Antibody variants against a putative Se/S carrier protein

An aspartate on a helix, within reach of two antibody loops, marked the site in this story. It belonged to our target, a putative Se/S carrier protein-like domain-containing protein from Bacillota. Every structure and every shift in binding came from computation, not experiment.

The target: MNKQEYLIITFHSLDDAMDLDAKQTISMQGRLIPKPSVIDAGCGMCFSCQNKEMEKWKIFLEENQIHYEKIVKVVF

The starting antibody Fv: VH: QVQLVQSGAEVKKPGASVKVSCKASGYNFTDYHMNWVRQAPRQGLEWMGMIGKSFGLARYAQKFKDRVTMTRDTSTSTVYMELSSLRSEDTAVYYCARLNLSDDDDTDDYWGQGTLVTVSS VL: DIVMTQTPLSLSVTPGQPASISCRSSESLLSPKYKEFLYWYLHKPGQPPQLLIYLVSNRASGVPDRFSGSGSGTDFTLKISRVEAEDVGVYYCMQSTRSPITFGGGTKVEIK

Here is the predicted structure of the unmutated complex.
């Protein structure tokens, strides 16, 4: 019924996706998910962010040296 | 408490395979990755790979990528490491470990007791 | 792969004296973001490895305060302010900043 906004991180490789999955914290957490069909990305696994604040995620990824492709807001 | 219990020692011939098990208890099995580390005689510790908490995805060190398979059975909270095409230099103690790899405070490591695999003719 | 090089390879220490172990990484572990996933382990015969220090300088639970870690970038140090008999074993640094996880070659500490 209601569409919901998601914040999704995409990756160039599965190694990068698993790196985030291992380094996530209670305050910066989420789940690996299969790539949603609305997203065009190199890796078939993406990360669905619980916290929707894109700038916080950019800082977190850089601070923890996590390689990623892009961070996108999607509705579905 | 958290406990990792590994299968017993094995003796194998060159060219065979070995499958070591690691049964986890005392925590929610699917909330954590599991790593495998080995030590050959007179050598240091060597990371072999890990099996991820999500979907059982595994990543391997390049050295082992063609010969190692890591799997898990969530119904028994058990991870497995299978190493094929064994050589004498694969003689080692193999450990499973739930490593502290996050920026969270006070996260402890947990290691299995080790499994000696001996490869000899 | 990031190569971790430890020095010395072995160390004989009079009980009660300090010891210092160096670990050098082949690539900087420092991001402009300050987090360095650098760890120290003690491996005693007949036991699994024991985590001593995480994230460069934080002592793991139950580790005595005579152990301290420091450093950044490519150079890291583990210090033992007063070596005791129970500290005998092989010490390893480990990095998980970049896959694959890699260990240093080890430093054997003995009592003399």
């Amino acid at each position: 019924m209601n569409k919901q906004e998601y914040l999704i991180i995409t990756f160039h490789s599965l190694d990068d996706a698993m790196d985030l999955d291992a380094k996530q914290t209670i305050s910066m957490q989420g789940r690996l998910i299969p790539k949603p069909s609305v997203i065009d990305a190199g890796c078939g696994m993406c990360f669905s962010c619980q916290n929707k604040e894109m700038e916080k995620w950019k800082i977190f990824l850089e601070e923890n040296q996590i390689h990623y492709e892009k961070i996108v807001k999607v509705v579905f | 408490q958290v406990q990792l219990v590994q299968s017993g020692a094995e003796v194998k011939k060159p060219g065979a395979s070995v499958k070591v098990s690691c049964k986890a208890s005392g925590y929610n099995f699917t909330d954590y990755h599991m790593n495998w580390v080995r030590q050959a005689p007179r050598q240091g510790l060597e990371w072999m790979g890990m099996i991820g908490k999500s979907f059982g995805l595994a990543r391997y060190a390049q050295k082992f990528k063609d010969r190692v398979t890591m799997t898990r059975d969530t119904s028994t909270s058990t991870v497995y490491m299978e190493l094929s095409s064994l050589r004498s230099e694969d003689t080692a103690v193999y450990y499973c470990a739930r490593l502290n790899l996050s920026d969270d405070d006070d996260t402890d490591d947990y290691w299995g007791q080790g499994t000696l695999v001996t490869v000899s003719s | 792969d990031i190569v971790m090089t430890q020095t010395p390879l072995s160390l004989s220490v009079t009980p009660g004296q300090p010891a210092s172990i160096s670990c050098r990484s082949s690539e900087s572990l420092l991001s402009p973001k300050y987090k360095e996933f650098l760890y120290w382990y003690l491996h005693k015969p007949g036991q699994p490895p024991q985590l001593l220090i995480y994230l460069v300088s934080n002592r793991a639970s139950g580790v005595p305060d005579r152990f301290s870690g420091s450093g950044s970038g490519t150079d890291f140090t583990l210090k033992i302010s007063r070596v005791e008999a129970e500290d005998v074993g092989v010490y390893y640094c480990m990095q998980s900043t970049r896959s694959p996880i890699t260990f240093g070659g080890g430093t054997k500490v003995e009592i003399k």

Numbering ran sequentially along each chain. Binder residues carry VH or VL, and the others are the target's. At the outset, VH faced that aspartate, Asp21, along with Met18, Ala22 and Leu32, while VL met Lys23 and the stretch from Glu62 to Gln65.

The first candidate, VH His33Phe with VH Ala58Leu, was predicted to bind worse than the start. The histidine had rested against Asp21 and hydrogen-bonded to the Ala22 backbone. The candidate could not be placed reliably, so its contacts offered no explanation.

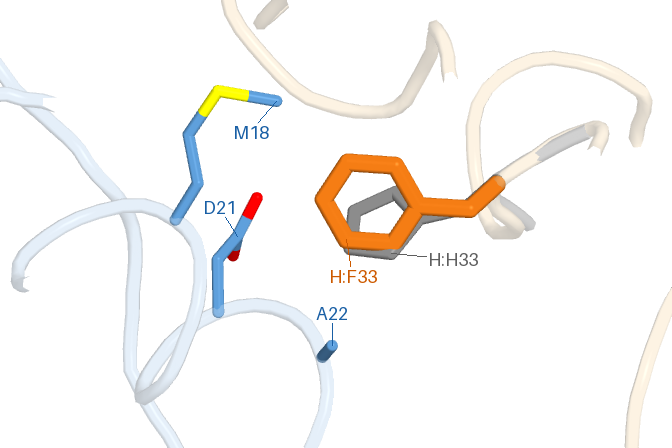
VH His33Phe overlaid on the earlier pose near Met18, Asp21 and Ala22, with the old side chain gray, the new one orange and the target blue. Only one of the repeated predictions is pictured each time, with dashes for its possible hydrogen bonds; some don't hold up in repeat predictions, and the text doesn't count them.

The computed effect of VH Lys53Arg with VH Leu101Tyr was favorable, and both were kept. The arginine stayed against Asp21, though without the lysine's hydrogen bond. The tyrosine leaned on Ala22, which the leucine had only grazed, and VH Asp105 reached Thr25 and Ile26. Fuller packing may have helped, but neither replacement was tested alone.

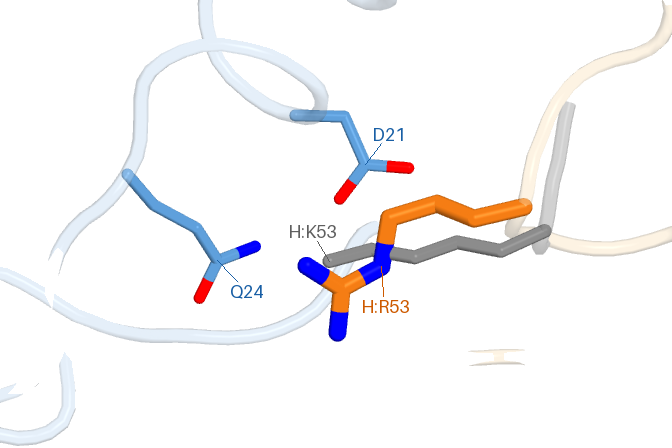
VH Lys53Arg beside Asp21 and Gln24.

Carrying VL Ser31Lys and VL Tyr34Ala, the binder improved in predicted binding and became the running best. The lysine reached Gln65, whereas the serine had lacked a steady partner. The alanine gave up the tyrosine's hydrogen bond to Glu62 but touched Glu63 and Gln65, suggesting a closer fit around the glutamine.

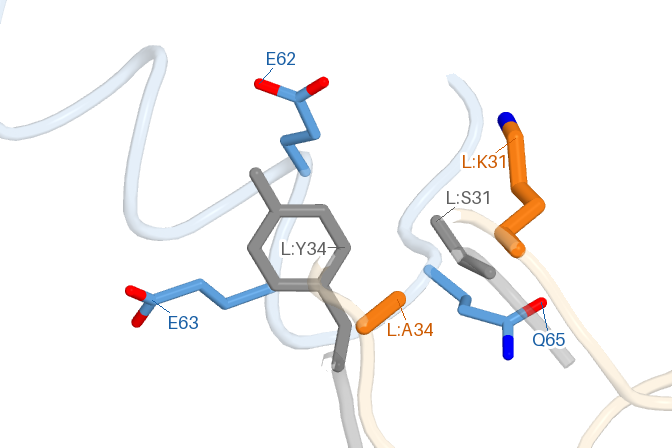
VL Tyr34Ala and VL Ser31Lys with Glu62, Glu63 and Gln65.

The candidate with VH Arg59Asn and VH Tyr101Gln was classed as lowering predicted affinity. A salt bridge to Asp15 became a hydrogen bond, and the glutamine kept Ala22 but let go of Lys23. Losing either the charge or the ring could have been responsible.

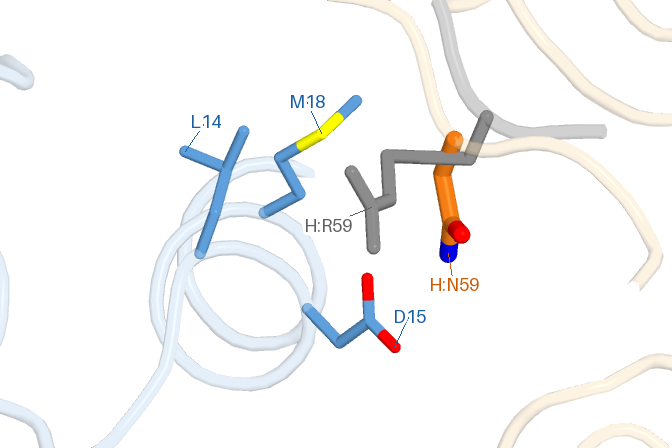
VH Arg59Asn near Leu14, Asp15 and Met18.

Once VH Tyr101Asp and VL Leu30Met were introduced, the modelled interaction weakened. The aspartate only brushed Lys23, where the tyrosine had covered it and Ala22. The methionine, like the leucine, hardly met Gln65, so the lost ring seemed the likelier cause.

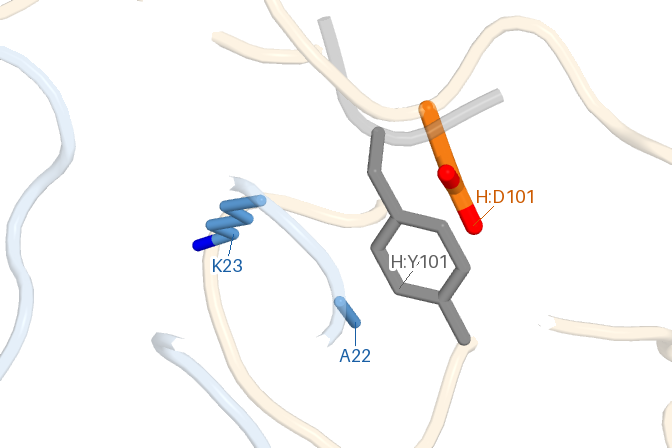
VH Tyr101Asp beside Ala22 and Lys23.

VH His33Asn with VH Ser54Ala rendered the binder less potent in the predictions. The asparagine lost the histidine's hydrogen bond to the Met18 backbone and merely skimmed Asp21 and Ala22. The alanine, lacking a hydroxyl, dropped the serine's bond to Asp21.

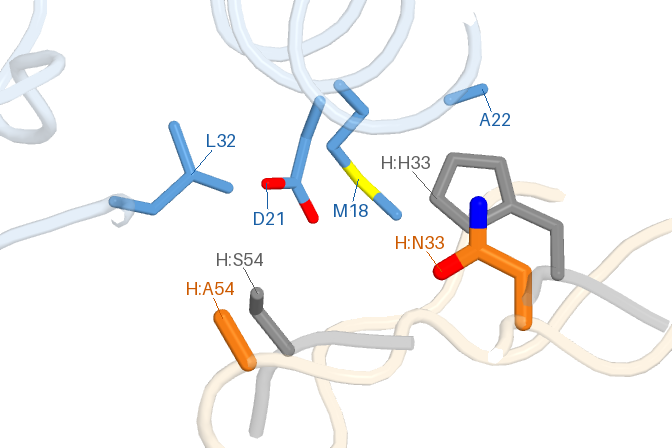
VH His33Asn and VH Ser54Ala with Met18, Asp21, Ala22 and Leu32.

Next to the running best, the candidate with VH Arg53Ser and VH Tyr101Met was expected to bind worse. The serine hydrogen-bonded to Asp21 but lacked the arginine's packing there and on Gln24. The methionine held Ala22 without Lys23, so both positions apparently covered less of the target.

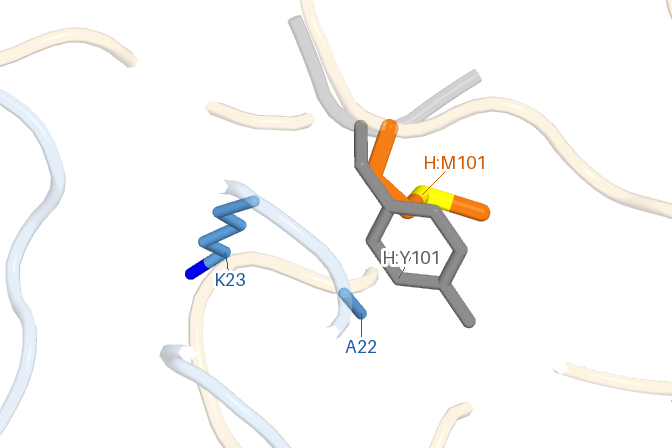
VH Tyr101Met beside Ala22 and Lys23.

The effect of VH His33Val on predicted binding was favorable, and it was carried forward. The valine stayed against Asp21 and Ala22 despite losing the hydrogen bond to Met18, and the VH Arg53 backbone gained a bond to Asp21. A compact nonpolar side chain may have let the neighboring loop settle against the helix.

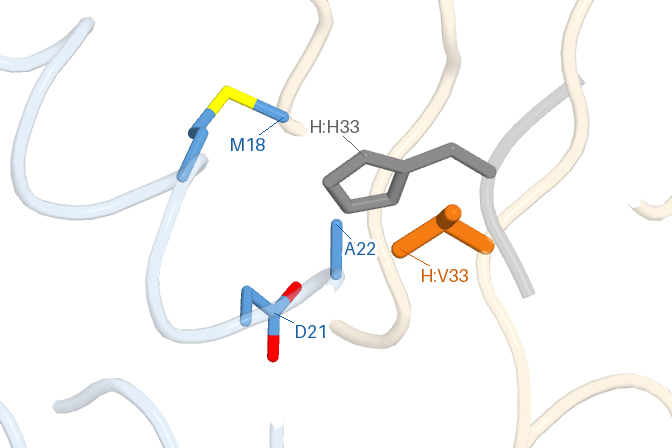
VH His33Val near Met18, Asp21 and Ala22.

Carrying VH Arg53Leu, the binder was severely impaired in computed binding. By then the arginine held Asp21 through a salt bridge and hydrogen bonds while lying against Gln24. No dependable pose emerged for the leucine, whose side chain could supply neither charge nor hydrogen bonds.

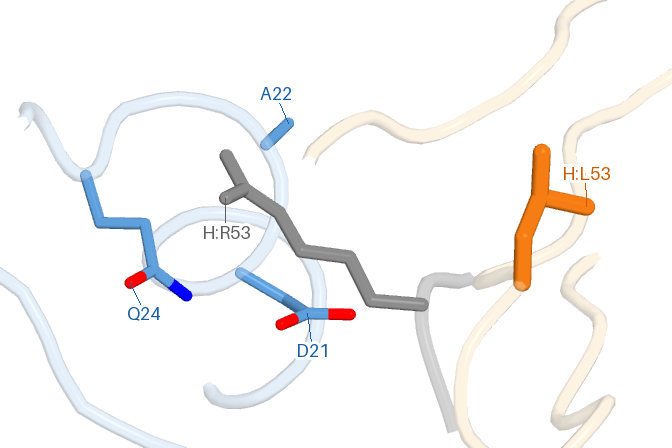
VH Arg53Leu overlaid on the earlier pose near Asp21, Ala22 and Gln24.

VL Arg98Leu was predicted to be affinity-lowering. The arginine had only grazed Gln65, the leucine found no lasting partner, and VH Leu57 slipped off Leu32. These small changes did not clearly explain the result.

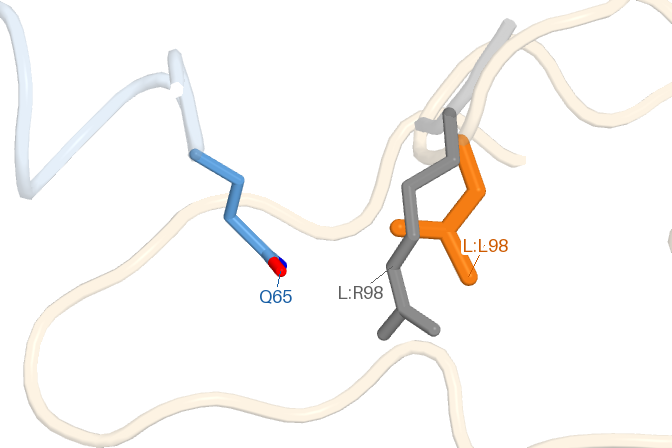
VL Arg98Leu near Gln65.

Once VH Ala58Phe and VH Asp104Gln were introduced, the modelled interaction persisted about unaltered, and the running best stood. Both positions stayed at the fringe, the first brushing Met18 and the second Thr25, which probably explained the tolerance.

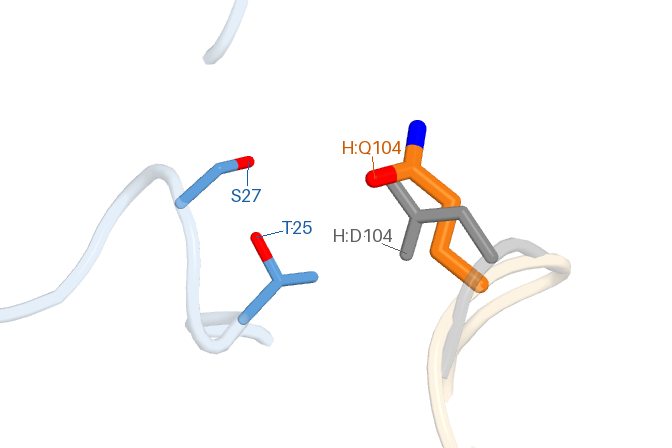
VH Asp104Gln near Thr25 and Ser27.

VL Lys35Asn left the binder far less potent in predicted binding. The lysine had hydrogen-bonded to Asn64 and lain against it, while its backbone bonded to Glu63 and Gln65. The asparagine kept none of this, suggesting that the long side chain had helped seat the loop.

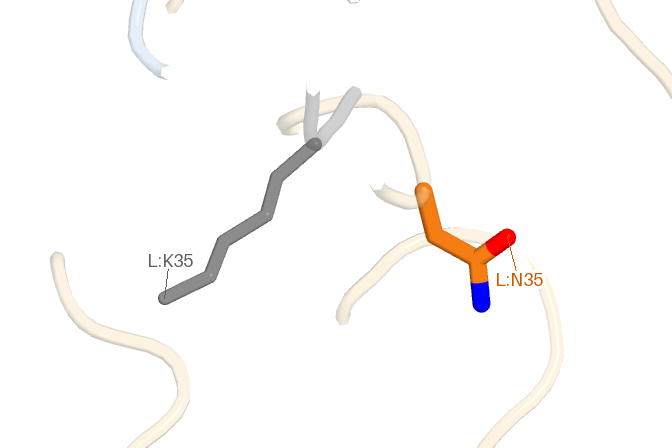
VL Lys35Asn, with the earlier binder overlaid on the new pose.

Compared with the running best, the VH Val33Asp candidate was computed to bind far worse. It put a negative charge beside Asp21, where the valine had nestled, and VH Arg53 lost its salt bridge to that residue. Repulsion between the carboxylates was the likely cause.

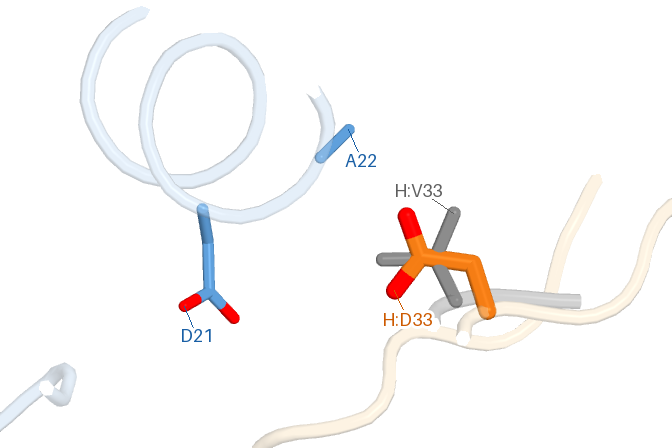
VH Val33Asp beside Asp21 and Ala22.

The predicted effect of VH Asp104Pro was detrimental. Faint contacts with Thr25 and Ser27 vanished, and VH Val33 left Asp21, although new contacts formed with target Arg31. Since glutamine had been tolerated here, proline's constraint on the backbone seemed a likelier cause than the lost charge.

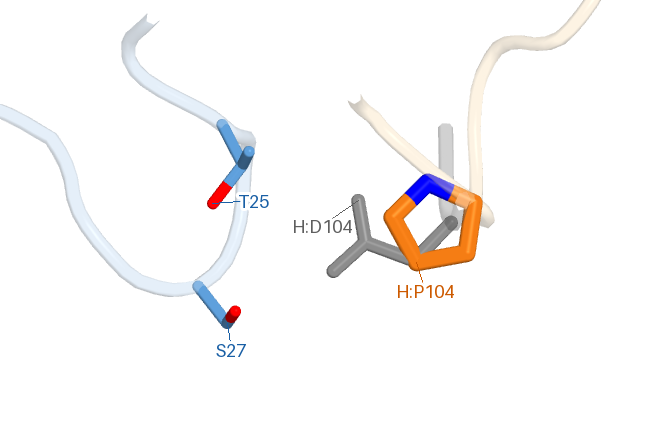
VH Asp104Pro near Thr25 and Ser27.

With VH Leu57Ile and VL Phe37Thr, the binder was greatly impaired in modelled binding. The leucine had sat on the hydrophobic patch of Met18, Leu32 and Met45, and the phenylalanine had spanned Lys23 and Asn64. No trustworthy pose resulted, and the blame could not be divided.

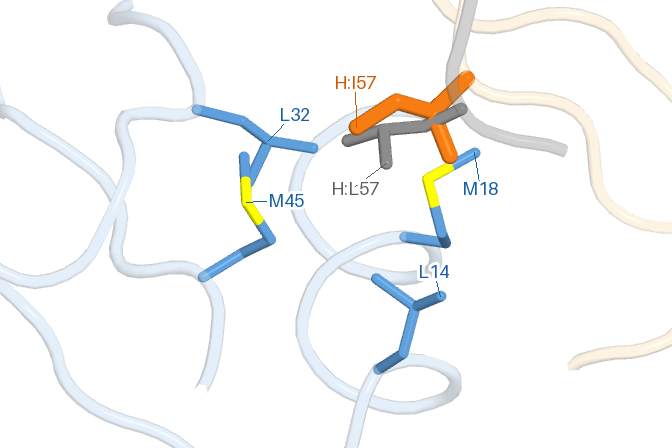
VH Leu57Ile among Leu14, Met18, Leu32 and Met45.

The candidate with VL Lys35His and VL Ser99Lys was rated as sharply lowering predicted affinity. The histidine kept the backbone bonds to Glu63 and Gln65 but lost Asn64, and VL Thr97 lost its bond to Lys23. The new lysine formed a salt bridge with Asp19, which evidently did not rescue the pair.

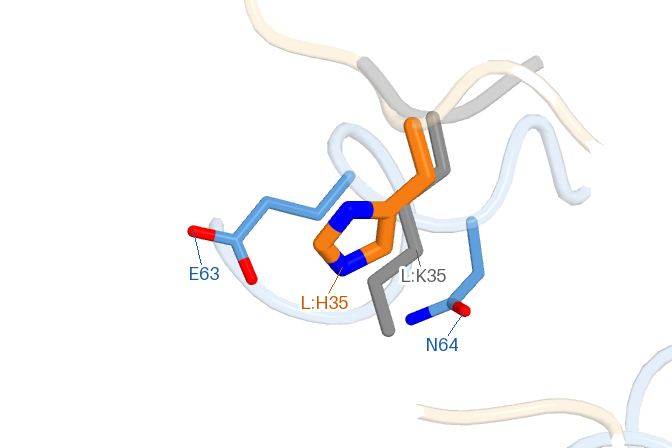
VL Lys35His beside Glu63 and Asn64.

Once VH Val33His and VH Arg53Thr went in, the computed interaction weakened greatly. Both original side chains had met Asp21, and the candidate's placement was uncertain. Histidine had already proved inferior to valine, and removing the arginine's salt bridge probably added to the cost.

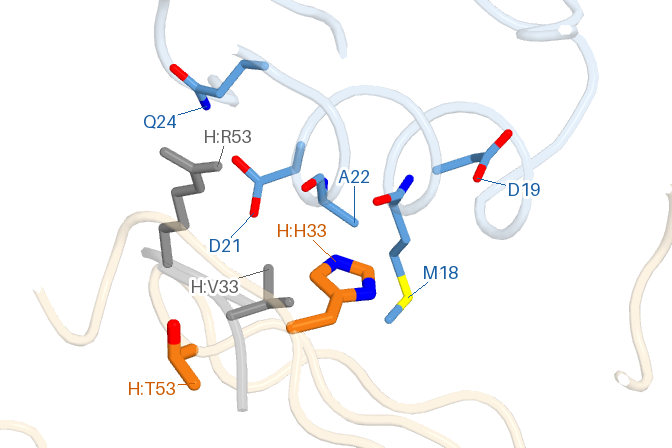
VH Val33His and VH Arg53Thr near Met18, Asp21, Ala22 and Gln24.

VH Val33Thr with VL Phe37Arg was predicted to render the binder far less potent. The threonine kept Ala22 but left Asp21, while the arginine made none of the ring's contacts with Lys23 and Asn64. The pose shifted and VH Arg53 lost its salt bridge, a change that either replacement could have caused.

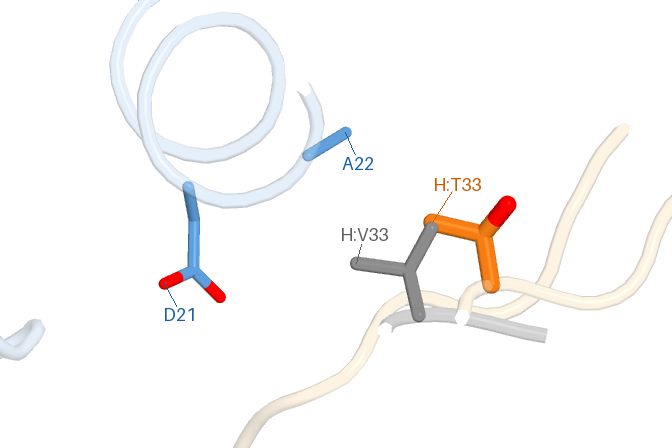
VH Val33Thr beside Asp21 and Ala22.

The best candidate overall therefore carried VH His33Val, VH Lys53Arg, VH Leu101Tyr, VL Ser31Lys and VL Tyr34Ala. It was predicted to bind far better than the start, with a confidently modelled interface.

Its sequence: VH: QVQLVQSGAEVKKPGASVKVSCKASGYNFTDYVMNWVRQAPRQGLEWMGMIGRSFGLARYAQKFKDRVTMTRDTSTSTVYMELSSLRSEDTAVYYCARLNYSDDDDTDDYWGQGTLVTVSS VL: DIVMTQTPLSLSVTPGQPASISCRSSESLLKPKAKEFLYWYLHKPGQPPQLLIYLVSNRASGVPDRFSGSGSGTDFTLKISRVEAEDVGVYYCMQSTRSPITFGGGTKVEIK

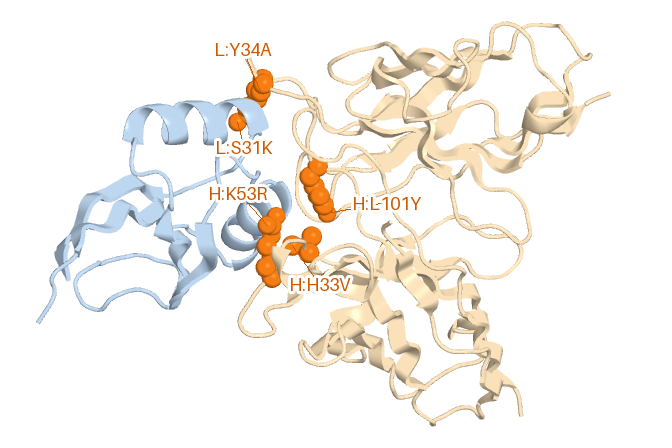
The final complex, with the target pale blue, the binder pale orange and side chains that differ from the start as orange spheres.

So what did this target want? Around Asp21, the predictions favored a small nonpolar side chain at VH position 33 and an arginine at VH position 53, both supported by single replacements. They also favored VL Lys35, which reached Asn64 while its backbone bonded to the residues on either side.

Paired replacements gave less direct support for a positive charge at VH position 59 facing Asp15, a leucine at VH position 57 on the hydrophobic patch, and aromatic rings at VH position 101 and VL position 37 around Lys23. The same held for VL Lys31 with VL Ala34 near Gln65.

The predictions argued against a negative charge beside Asp21, a proline at VH position 104 and a leucine at VL position 98. Above all, they favored keeping the long, basic side chains that held Asp21 and Asn64.